Shaping a minibinder against a tetratricopeptide repeat protein

Our target was a tetratricopeptide repeat-containing protein from Pseudonocardiaceae, or possibly one domain of it. The site was a mostly helical surface of leucines and alanines, bordered by arginines and a glycine-rich loop.

The target sequence: MSEPAEVPLRDAAFGAHPDADVHGAARSTDPRRRWLAGVALGGQGLYAAAVTALAPLLHGHNGRGSDPLFASLAASTLASHHRQLGCHGPARDLDARALALILGAGSSGRADPDDVDAAGAELDARLGLAADELGLGRLALARQLHGRAEEAFRDRPLGWRGRLRLRWVAAELALAAGEPERALNEAQKGFHLLSPPDSLRHHLKSELVLGVALNTLGSSEAAPLLQKVVDRTWTLRLAPLAWPSALVLATALPAEQDHWHELARRALSHVIGRSGAAQWRLIPGSPWLPSWLLRSSDRSATKEWSNFLTDKAPDRVKVRPAASDRDVERHSAVGRGSRDDGPDL

The starting design, a 90-residue minibinder: MEELIELAREYVKLVLKVDDLGDDAPDDDKKELKKLRKQIIKAMVSKIENESKHSDKLYMFIVFFYYFFKSMGKDVTDEQSELFEKFINS

Predicted complex (target, then binder):
């Protein structure tokens, strides 16, 4: 086993260096290396590069069939990128494909500590579908799908990644059901599974889920936690977590709303600017990404990414009366970002 | 349930081949995909109508394959769609 090459990739996907350069691995002929690179690229908001890395796993190469495990994992990973951008229909199509691929292939191989195995691929697809149905507004079905996944895996071995995703989706479903105390409880269960945290990206996602629950409850603890998440995701260049975190923070700190909306817009502009053509064509028609969030008043936002953080919020803007339409779209966009981001990114 | 799983395995293998070949995929393979889809749909309908209990594996199988076929606009009649929607929401 090539220790140096394997260790840096896992570290980028599931470890301490989510901002690592994975360009070389993204071209690998080894499906595991290629998939790990695709996960890391997705976490960095580089969705077009992630498609380039992952598509050969899904579609094969030069008339060869693909490995069903990594075809399934690639489909569910690509689904999570669509879900992040509010494209829940295409995400559902990919998650359905992911499950069909793994159920048809059967189970084989040894359990993987990061759930990179048949059981993990099945769970990824099942939880992905639950999140997709939630984003499509079908809460009762989403809850049923999550509950069936929880039951099906109660007595099956799972690693940390699968157990964590079960808690995250439970929390997101509780938020959508108007049960924020239940959401907080589920978010806390998920957070305790990361002690000590191995993956910075998954730790920050768990803090975001916790912060959303606290904010919905009106807890004064929400703003400092969300501020920490925004600062760290921005520093680590984790734009897919940064933009939804900033949107939630804006609701927690209405007097600073314009500042956090601008940060969210810049982070989302980074993601959109690095999205593939298929995803790009769907974004303007998405009911989950409001036009004001997509408007590019600061075109090259990624060039000023680090400068935005160092230009910490200007003098406090007076409380603005506007935001009613944003509350509706915030429910659609912010919730999707945290729920749709899935652990696979 | 064994028969349905075997049909699914055959279908998945052929989907992977056809997707891999793209426009170069043989017409016979595309015809076989259509045949397998119809067989899977028929078997799913039979499981819903003729069995009084439905396992989690069967439920999830029906949910995912119904959505997969529906999204492709392939071979699901309006009557079948109504049956599957009622089943998955029950």
């Amino acid at each position: 086993m090539s220790e140096p090459a394997e260790v840096p990739l896992r570290d980028a996907a599931f470890g301490a260096h989510p901002d690592a350069d994975v360009h070389g691995a993204a071209r690998s002929t080894d499906p595991r290396r290629r998939w790990l690179a695709g996960v890391a690229l997705g976490g960095q908001g580089l969705y077009a590069a992630a498609v380039t890395a992952l598509a050969p796993l899904l579609h094969g190469h030069n008339g060869r069939g693909s490995d069903p495990l990594f075809a399934s994992l690639a489909a569910s990973t690509l689904a999570s990128h669509h879900r992040q951008l509010g494209c829940h229909g295409p995400a559902r199509d990919l998650d359905a494909r992911a499950l069909a691929l793994i159920l048809g292939a059967g189970s084989s191989g040894r359990a993987d500590p990061d759930d990179v195995d048949a059981a993990g691929a099945e769970l990824d697809a099942r939880l992905g579908l639950a999140a997709d149905e939630l984003g499509l507004g079908r809460l009762a079905l989403a809850r049923q799908l999550h509950g069936r996944a929880e039951e099906a895996f109660r007595d099956r071995p799972l690693g940390w990644r699968g157990r964590l995703r079960l808690r995250w989706v439970a929390a997101e479903l509780a938020l959508a059901a108007g049960e924020p105390e239940r959401a907080l409880n589920e978010a806390q269960k998920g957070f305790h599974l990361l002690s000590p945290p191995d993956s910075l990206r998954h730790h920050l996602k768990s803090e975001l889920v916790l912060g959303v629950a606290l904010n919905t409850l009106g807890s004064s603890e929400a703003a400092p936690l969300l501020q920490k998440v925004v600062d760290r995701t921005w520093t680590l260049r984790l734009a897919p977590l940064a933009w939804p975190s900033a949107l939630v923070l804006a609701t927690a700190l209405p007097a600073e709303q314009d500042h956090w909306h601008e940060l969210a817009r810049r982070a989302l502009s980074h993601v959109i600017g690095r999205s593939g053509a298929a995803q790009w064509r769907l974004i303007p028609g998405s009911p989950w990404l409001p036009s004001w969030l997509l408007r590019s008043s600061d075109r090259s936002a990624t060039k000023e990414w680090s400068n935005f953080l160092t230009d910490k919020a200007p003098d406090r803007v007076k409380v603005r009366p506007a935001a009613s339409d944003r509350d509706v779209e915030r429910h659609s966009a912010v919730g999707r970002g945290s729920r749709d981001d899935g652990p696979d990114l | 349930m064994e028969e349905l799983i075997e049909l699914a395995r055959e279908y998945v293998k052929l989907v992977l081949k056809v997707d891999d070949l793209g426009d170069d995929a043989p017409d016979d393979d595309k015809k076989e995909l259509k045949k397998l889809r119809k067989q899977i749909i028929k078997a799913m309908v039979s499981k819903i109508e003729n069995e009084s209990k439905h396992s989690d594996k069967l439920y999830m199988f029906i949910v995912f394959f119904y959505y997969f076929f529906k999204s492709m606009g392939k071979d699901v009649t309006d009557e079948q769609s109504e049956l599957f929607e009622k089943f998955i929401n029950s």

Every structure and binding outcome here was predicted by computation, and none was measured.

At the start, the binder's first helix lay against target Arg97, Leu101 and Gly104, while its third helix covered the surface from target Arg92 across to Arg148. Each candidate was made from the best design so far, which we will call the reference, and compared with it.

1. The D56H candidate, set against the starting reference, was a weaker predicted binder. Binder Asp56, in the third helix, had formed salt bridges with target Arg126 and Arg148. With histidine there, the binder could not be placed reliably. A mostly neutral ring was presumably a poor substitute for a negative charge between two arginines.

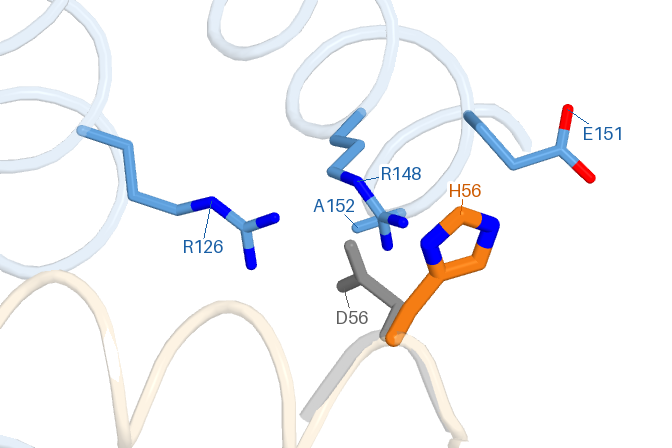
D56H laid onto the reference pose, with the old side chain gray, the new one orange, and target Arg126, Arg148, Glu151 and Ala152 blue. These views use one predicted model apiece and draw its polar contacts as dashes; some don't hold up in repeat predictions, and the text doesn't count them.

2. Taken alone, Y59N was expected to bind less tightly than the reference. Binder Tyr59, a turn further along, had hydrogen-bonded to target Gln144 and rested against Arg148. The candidate gave no trustworthy complex, but asparagine probably lacked both the reach and the flat surface for that double role.

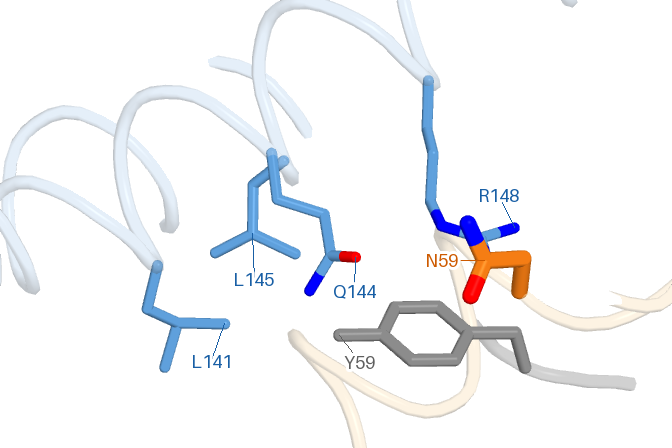
Y59N laid onto the reference pose, beside target Leu141, Gln144, Leu145 and Arg148.

3. The predicted consequence of D19S was preserved binding. Binder Asp19, in the first helix, had made a salt bridge with target Arg97, whereas serine only grazed Leu58, His59 and Arg97. This bridge therefore seemed dispensable. With nothing gained, the starting design remained the reference.

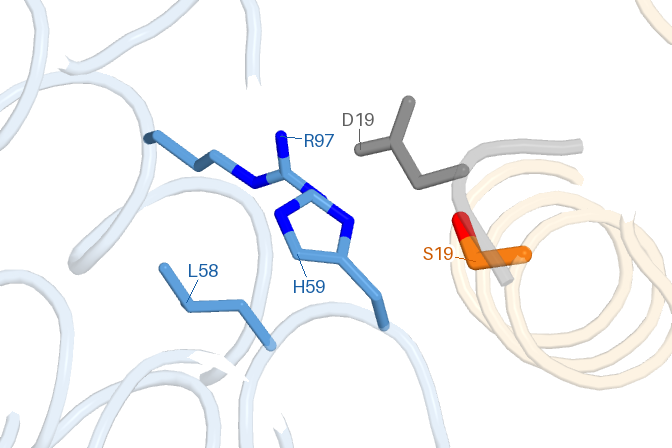
D19S with target Leu58, His59 and Arg97.

4. After V15F, the modelled interface was far more stable. Binder Val15, in the first helix, had scarcely reached target Arg97, while phenylalanine lay against both Arg97 and Leu101. Nearby, binder Leu16 picked up target Pro68 and binder Asp19 hydrogen-bonded to target His59, although binder Arg9 lost its bond to target Gly104. The ring may have helped seat this helix in the design as it then stood. This candidate became the reference.

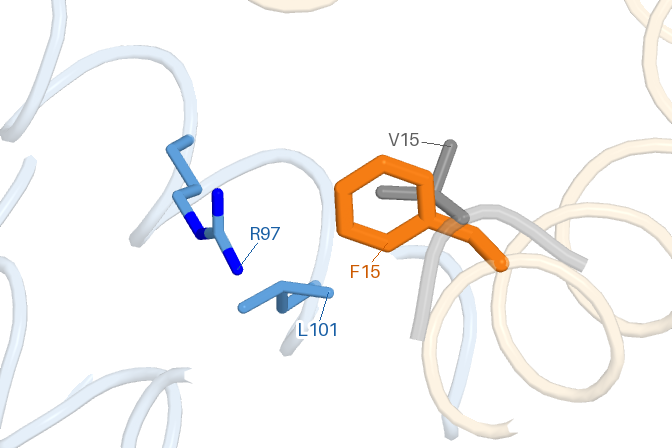
V15F with target Arg97 and Leu101.

5. The candidate pairing L16V with V63I was a much weaker predicted binder than the reference. Binder Leu16 had nestled against target Pro68 and Leu101, while binder Val63, in the third helix, had only brushed target Leu129. No dependable arrangement emerged for the pair. Shortening the leucine may have cost nonpolar contact, but we could not divide the blame between the mutations.

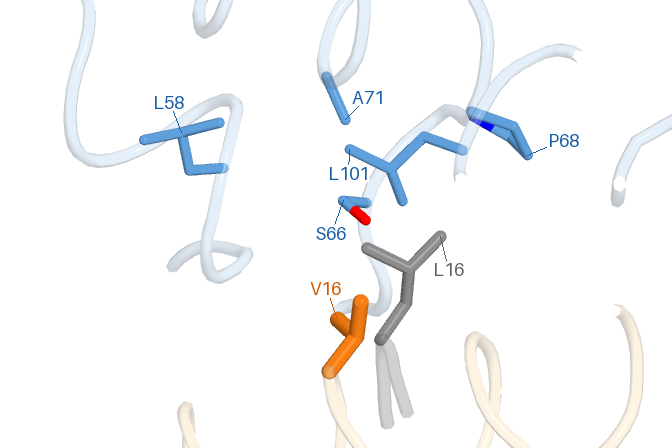
L16V with target Leu58, Ser66, Pro68, Ala71 and Leu101.

6. Taken together, L16E and F68Y were expected to make binding far less tight. Binder Leu16 again gave up its place by target Pro68 and Leu101, and binder Phe68, in the third helix, had covered target Ala96, Arg97 and Ala100. The new contacts could not be established. Both mutations brought polar groups to largely nonpolar surfaces, so either could have been costly.

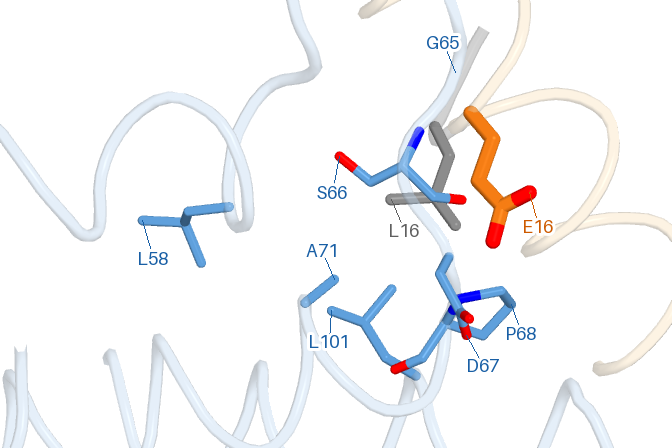
L16E laid onto the reference pose, near target Leu58, Ser66, Pro68, Ala71 and Leu101.

7. The computed consequence of D20S was strengthened binding. Binder Asp20, in the first helix, had faced the target loop, hydrogen-bonding to the backbone of His61, Arg64 and Gly65. Serine lost those bonds, kept a backbone-to-backbone bond with target His59, and fitted against Gly60, His61 and Gly63. Perhaps a small, neutral residue cost less to remove from water. Ser20 joined Phe15 in the reference.

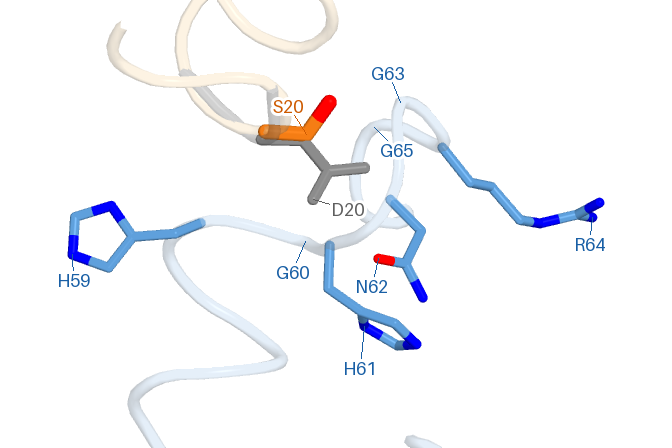
D20S beside the target loop from His59 to Gly65.

8. After A8M and F15W, both in the first helix, the modelled interface was far less stable. Binder Ala8 had hardly met target Gly104, and methionine now leaned on Leu103 and Gly104. At binder position 15, tryptophan kept target Arg97 but lost Leu101, and binder Leu16 slipped off target Pro68. Extra bulk at either position may have displaced the helix.

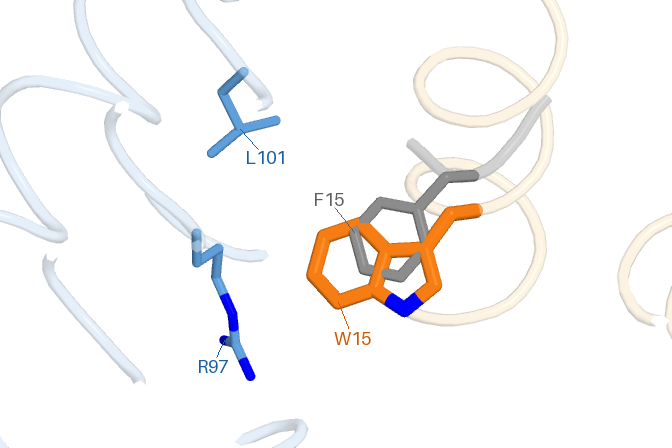
F15W with target Arg97 and Leu101.

9. The N89Y candidate, set against the reference, was a far weaker predicted binder. Binder Asn89, in the fourth helix, had only skimmed target Arg138 and Leu141, and with tyrosine the binder's placement became uncertain. There may have been no room for a large ring, though such light contacts did not explain so large a loss.

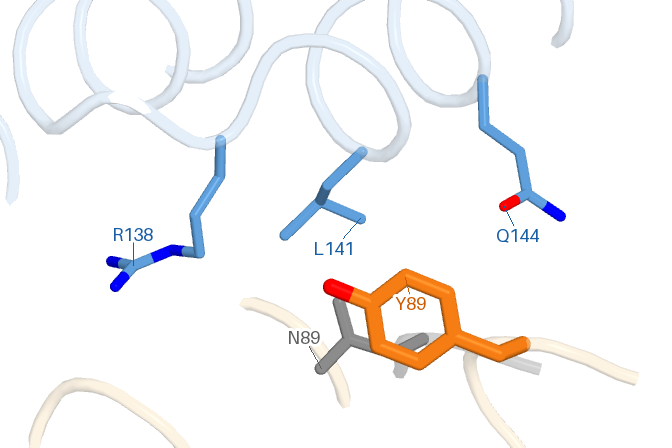
N89Y with target Arg138, Leu141 and Gln144.

10. On its own, S20A was expected to bind about as tightly as the reference. Alanine lost binder Ser20's backbone bond to target His59 and settled against Gly63 and Arg64. The hydroxyl thus seemed unnecessary, which suggested that being small and uncharged was what counted here. The reference kept serine.

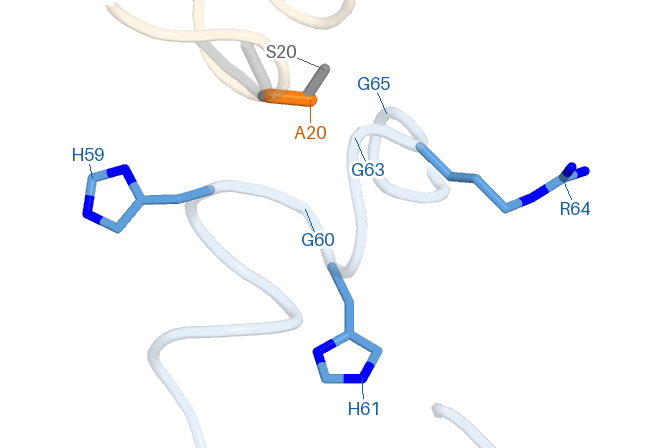
S20A with target His59, Gly60, His61, Gly63, Arg64 and Gly65.

11. M60D resulted in stronger predicted binding. Binder Met60, in the third helix, had lain against target Arg126 and Leu145. Aspartate instead formed salt bridges with Arg126 and Arg148, while binder Asp56 gave up its own bridge to target Arg126. Matching this positive patch plausibly outweighed the lost packing, and the candidate became the reference.

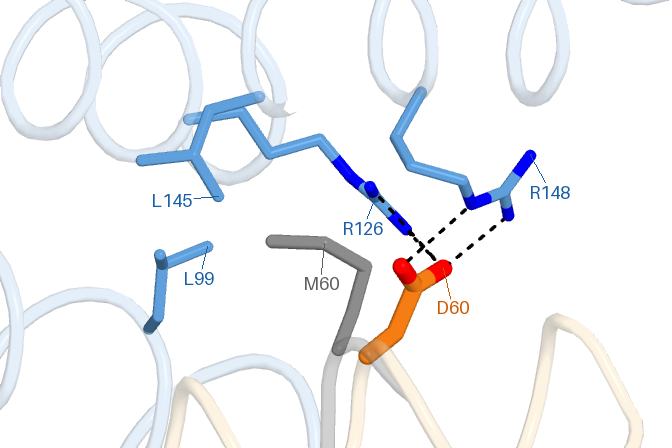
M60D with target Leu99, Arg126, Leu145 and Arg148.

12. After D60M and F64G, the modelled interface was more stable again. Binder Met60 returned to target Arg126 and Leu145, and binder Asp56 recovered its bridge to Arg126. Binder Phe64, a turn away, had pressed on target Leu99, Leu103 and Arg126, whereas glycine made only faint contact with Ala96, Leu99 and Ala100. Binder Tyr67 gained a hydrogen bond to target Arg138, and binder Ile88 met target Leu141. With methionine restored, this design differed from candidate 7 only by F64G, which pointed to glycine as the source of the gain. Removing the ring may have let its neighbours settle better, despite glycine's usual cost in a helix. Both mutations were carried forward.

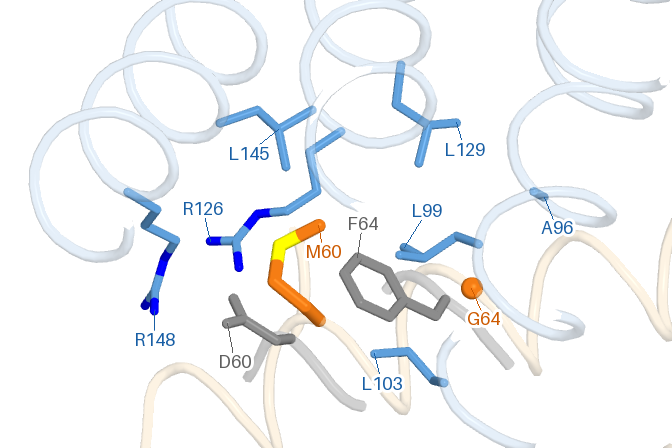
D60M and F64G with target Ala96, Leu99, Leu103, Arg126, Leu129, Leu145 and Arg148.

13. The F15Q candidate was predicted to be an equivalent binder to the new reference. Binder Phe15 had covered target Arg97 and Leu101, and glutamine held no lasting contact, although binder Ser20 gained contacts with target Gly63 and Arg64. Recall how much V15F had helped earlier. Perhaps the intervening mutations had reduced reliance on the ring, but the contacts did not settle this. Phe15 stayed.

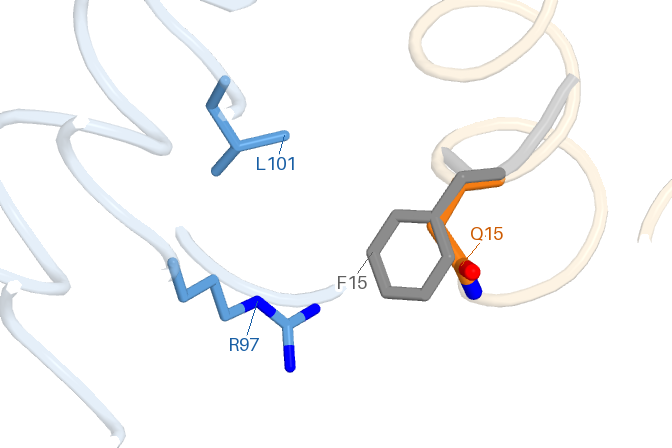
F15Q with target Arg97 and Leu101.

14. Taken together, A8Q and V12I were expected to leave binding about as tight as before. Binder Gln8 hydrogen-bonded to the backbone of target Ala100, Leu101 and Gly104, where alanine had made little contact. Binder Ile12, also in the first helix, kept valine's contact with target Leu101 and traded Gly104 for Ala100. Binder Phe15 lost target Leu101, so gains and losses may have cancelled. Neither mutation was kept.

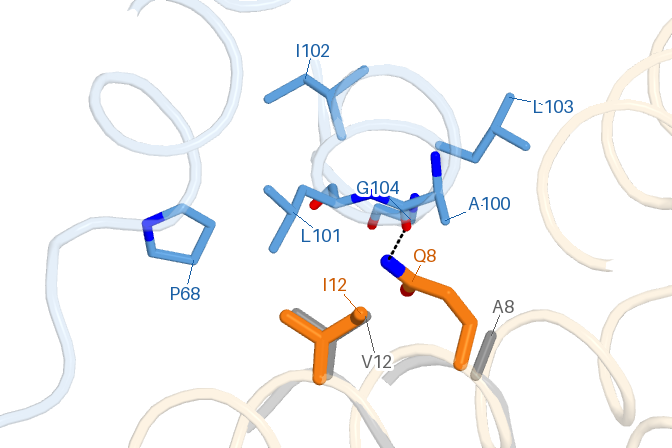
A8Q and V12I with target Pro68 and the stretch from Ala100 to Gly104.

15. The predicted consequence of V63F was preserved binding. Where binder Val63 had just reached target Leu129, phenylalanine spread across Leu129, Glu133, Leu141 and Leu145. There was apparently room for a ring, but the added contact brought no clear benefit, and the reference stood.

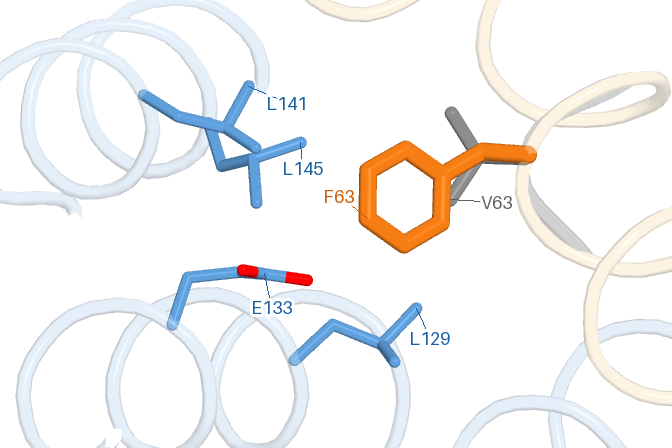
V63F with target Leu129, Glu133, Leu141 and Leu145.

The best design overall was candidate 12, which differed from the start by V15F, D20S and F64G. It was predicted to bind far better than the starting design, with a confidently modelled interface.

Its sequence: MEELIELAREYVKLFLKVDSLGDDAPDDDKKELKKLRKQIIKAMVSKIENESKHSDKLYMFIVGFYYFFKSMGKDVTDEQSELFEKFINS

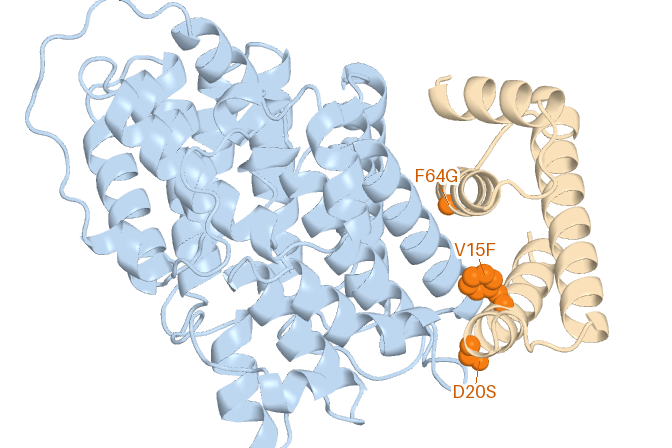
The final complex, with the target pale blue, the binder pale orange, and the V15F, D20S and F64G positions as orange spheres.

So what did this target want from a binder? Along the binder's first helix, the predictions favored nonpolar Val12, Phe15 and Leu16 around target Leu101, although glutamine later served as well at position 15. At binder position 20, facing the target loop, they preferred a small, neutral serine or alanine to aspartate.

Along the third helix, they favored binder Asp56 between target Arg126 and Arg148, with the binder's aromatic Tyr59 alongside. Aspartate beat methionine at binder position 60 while Phe64 was present, but the best design paired Met60 with Gly64, and Asp60 with Gly64 went untested. Binder Tyr67 and Phe68 supplied aromatic contacts from target Arg92 to Ala100, while binder positions 19 and 63 tolerated change.

The predictions argued against removing the binder's charge at 56 or its ring at 59, and against tyrosine at 89. With less certainty, because the mutations came in pairs, they also disfavored shortening or charging Leu16, adding a hydroxyl to Phe68, and enlarging positions 8 and 15 together.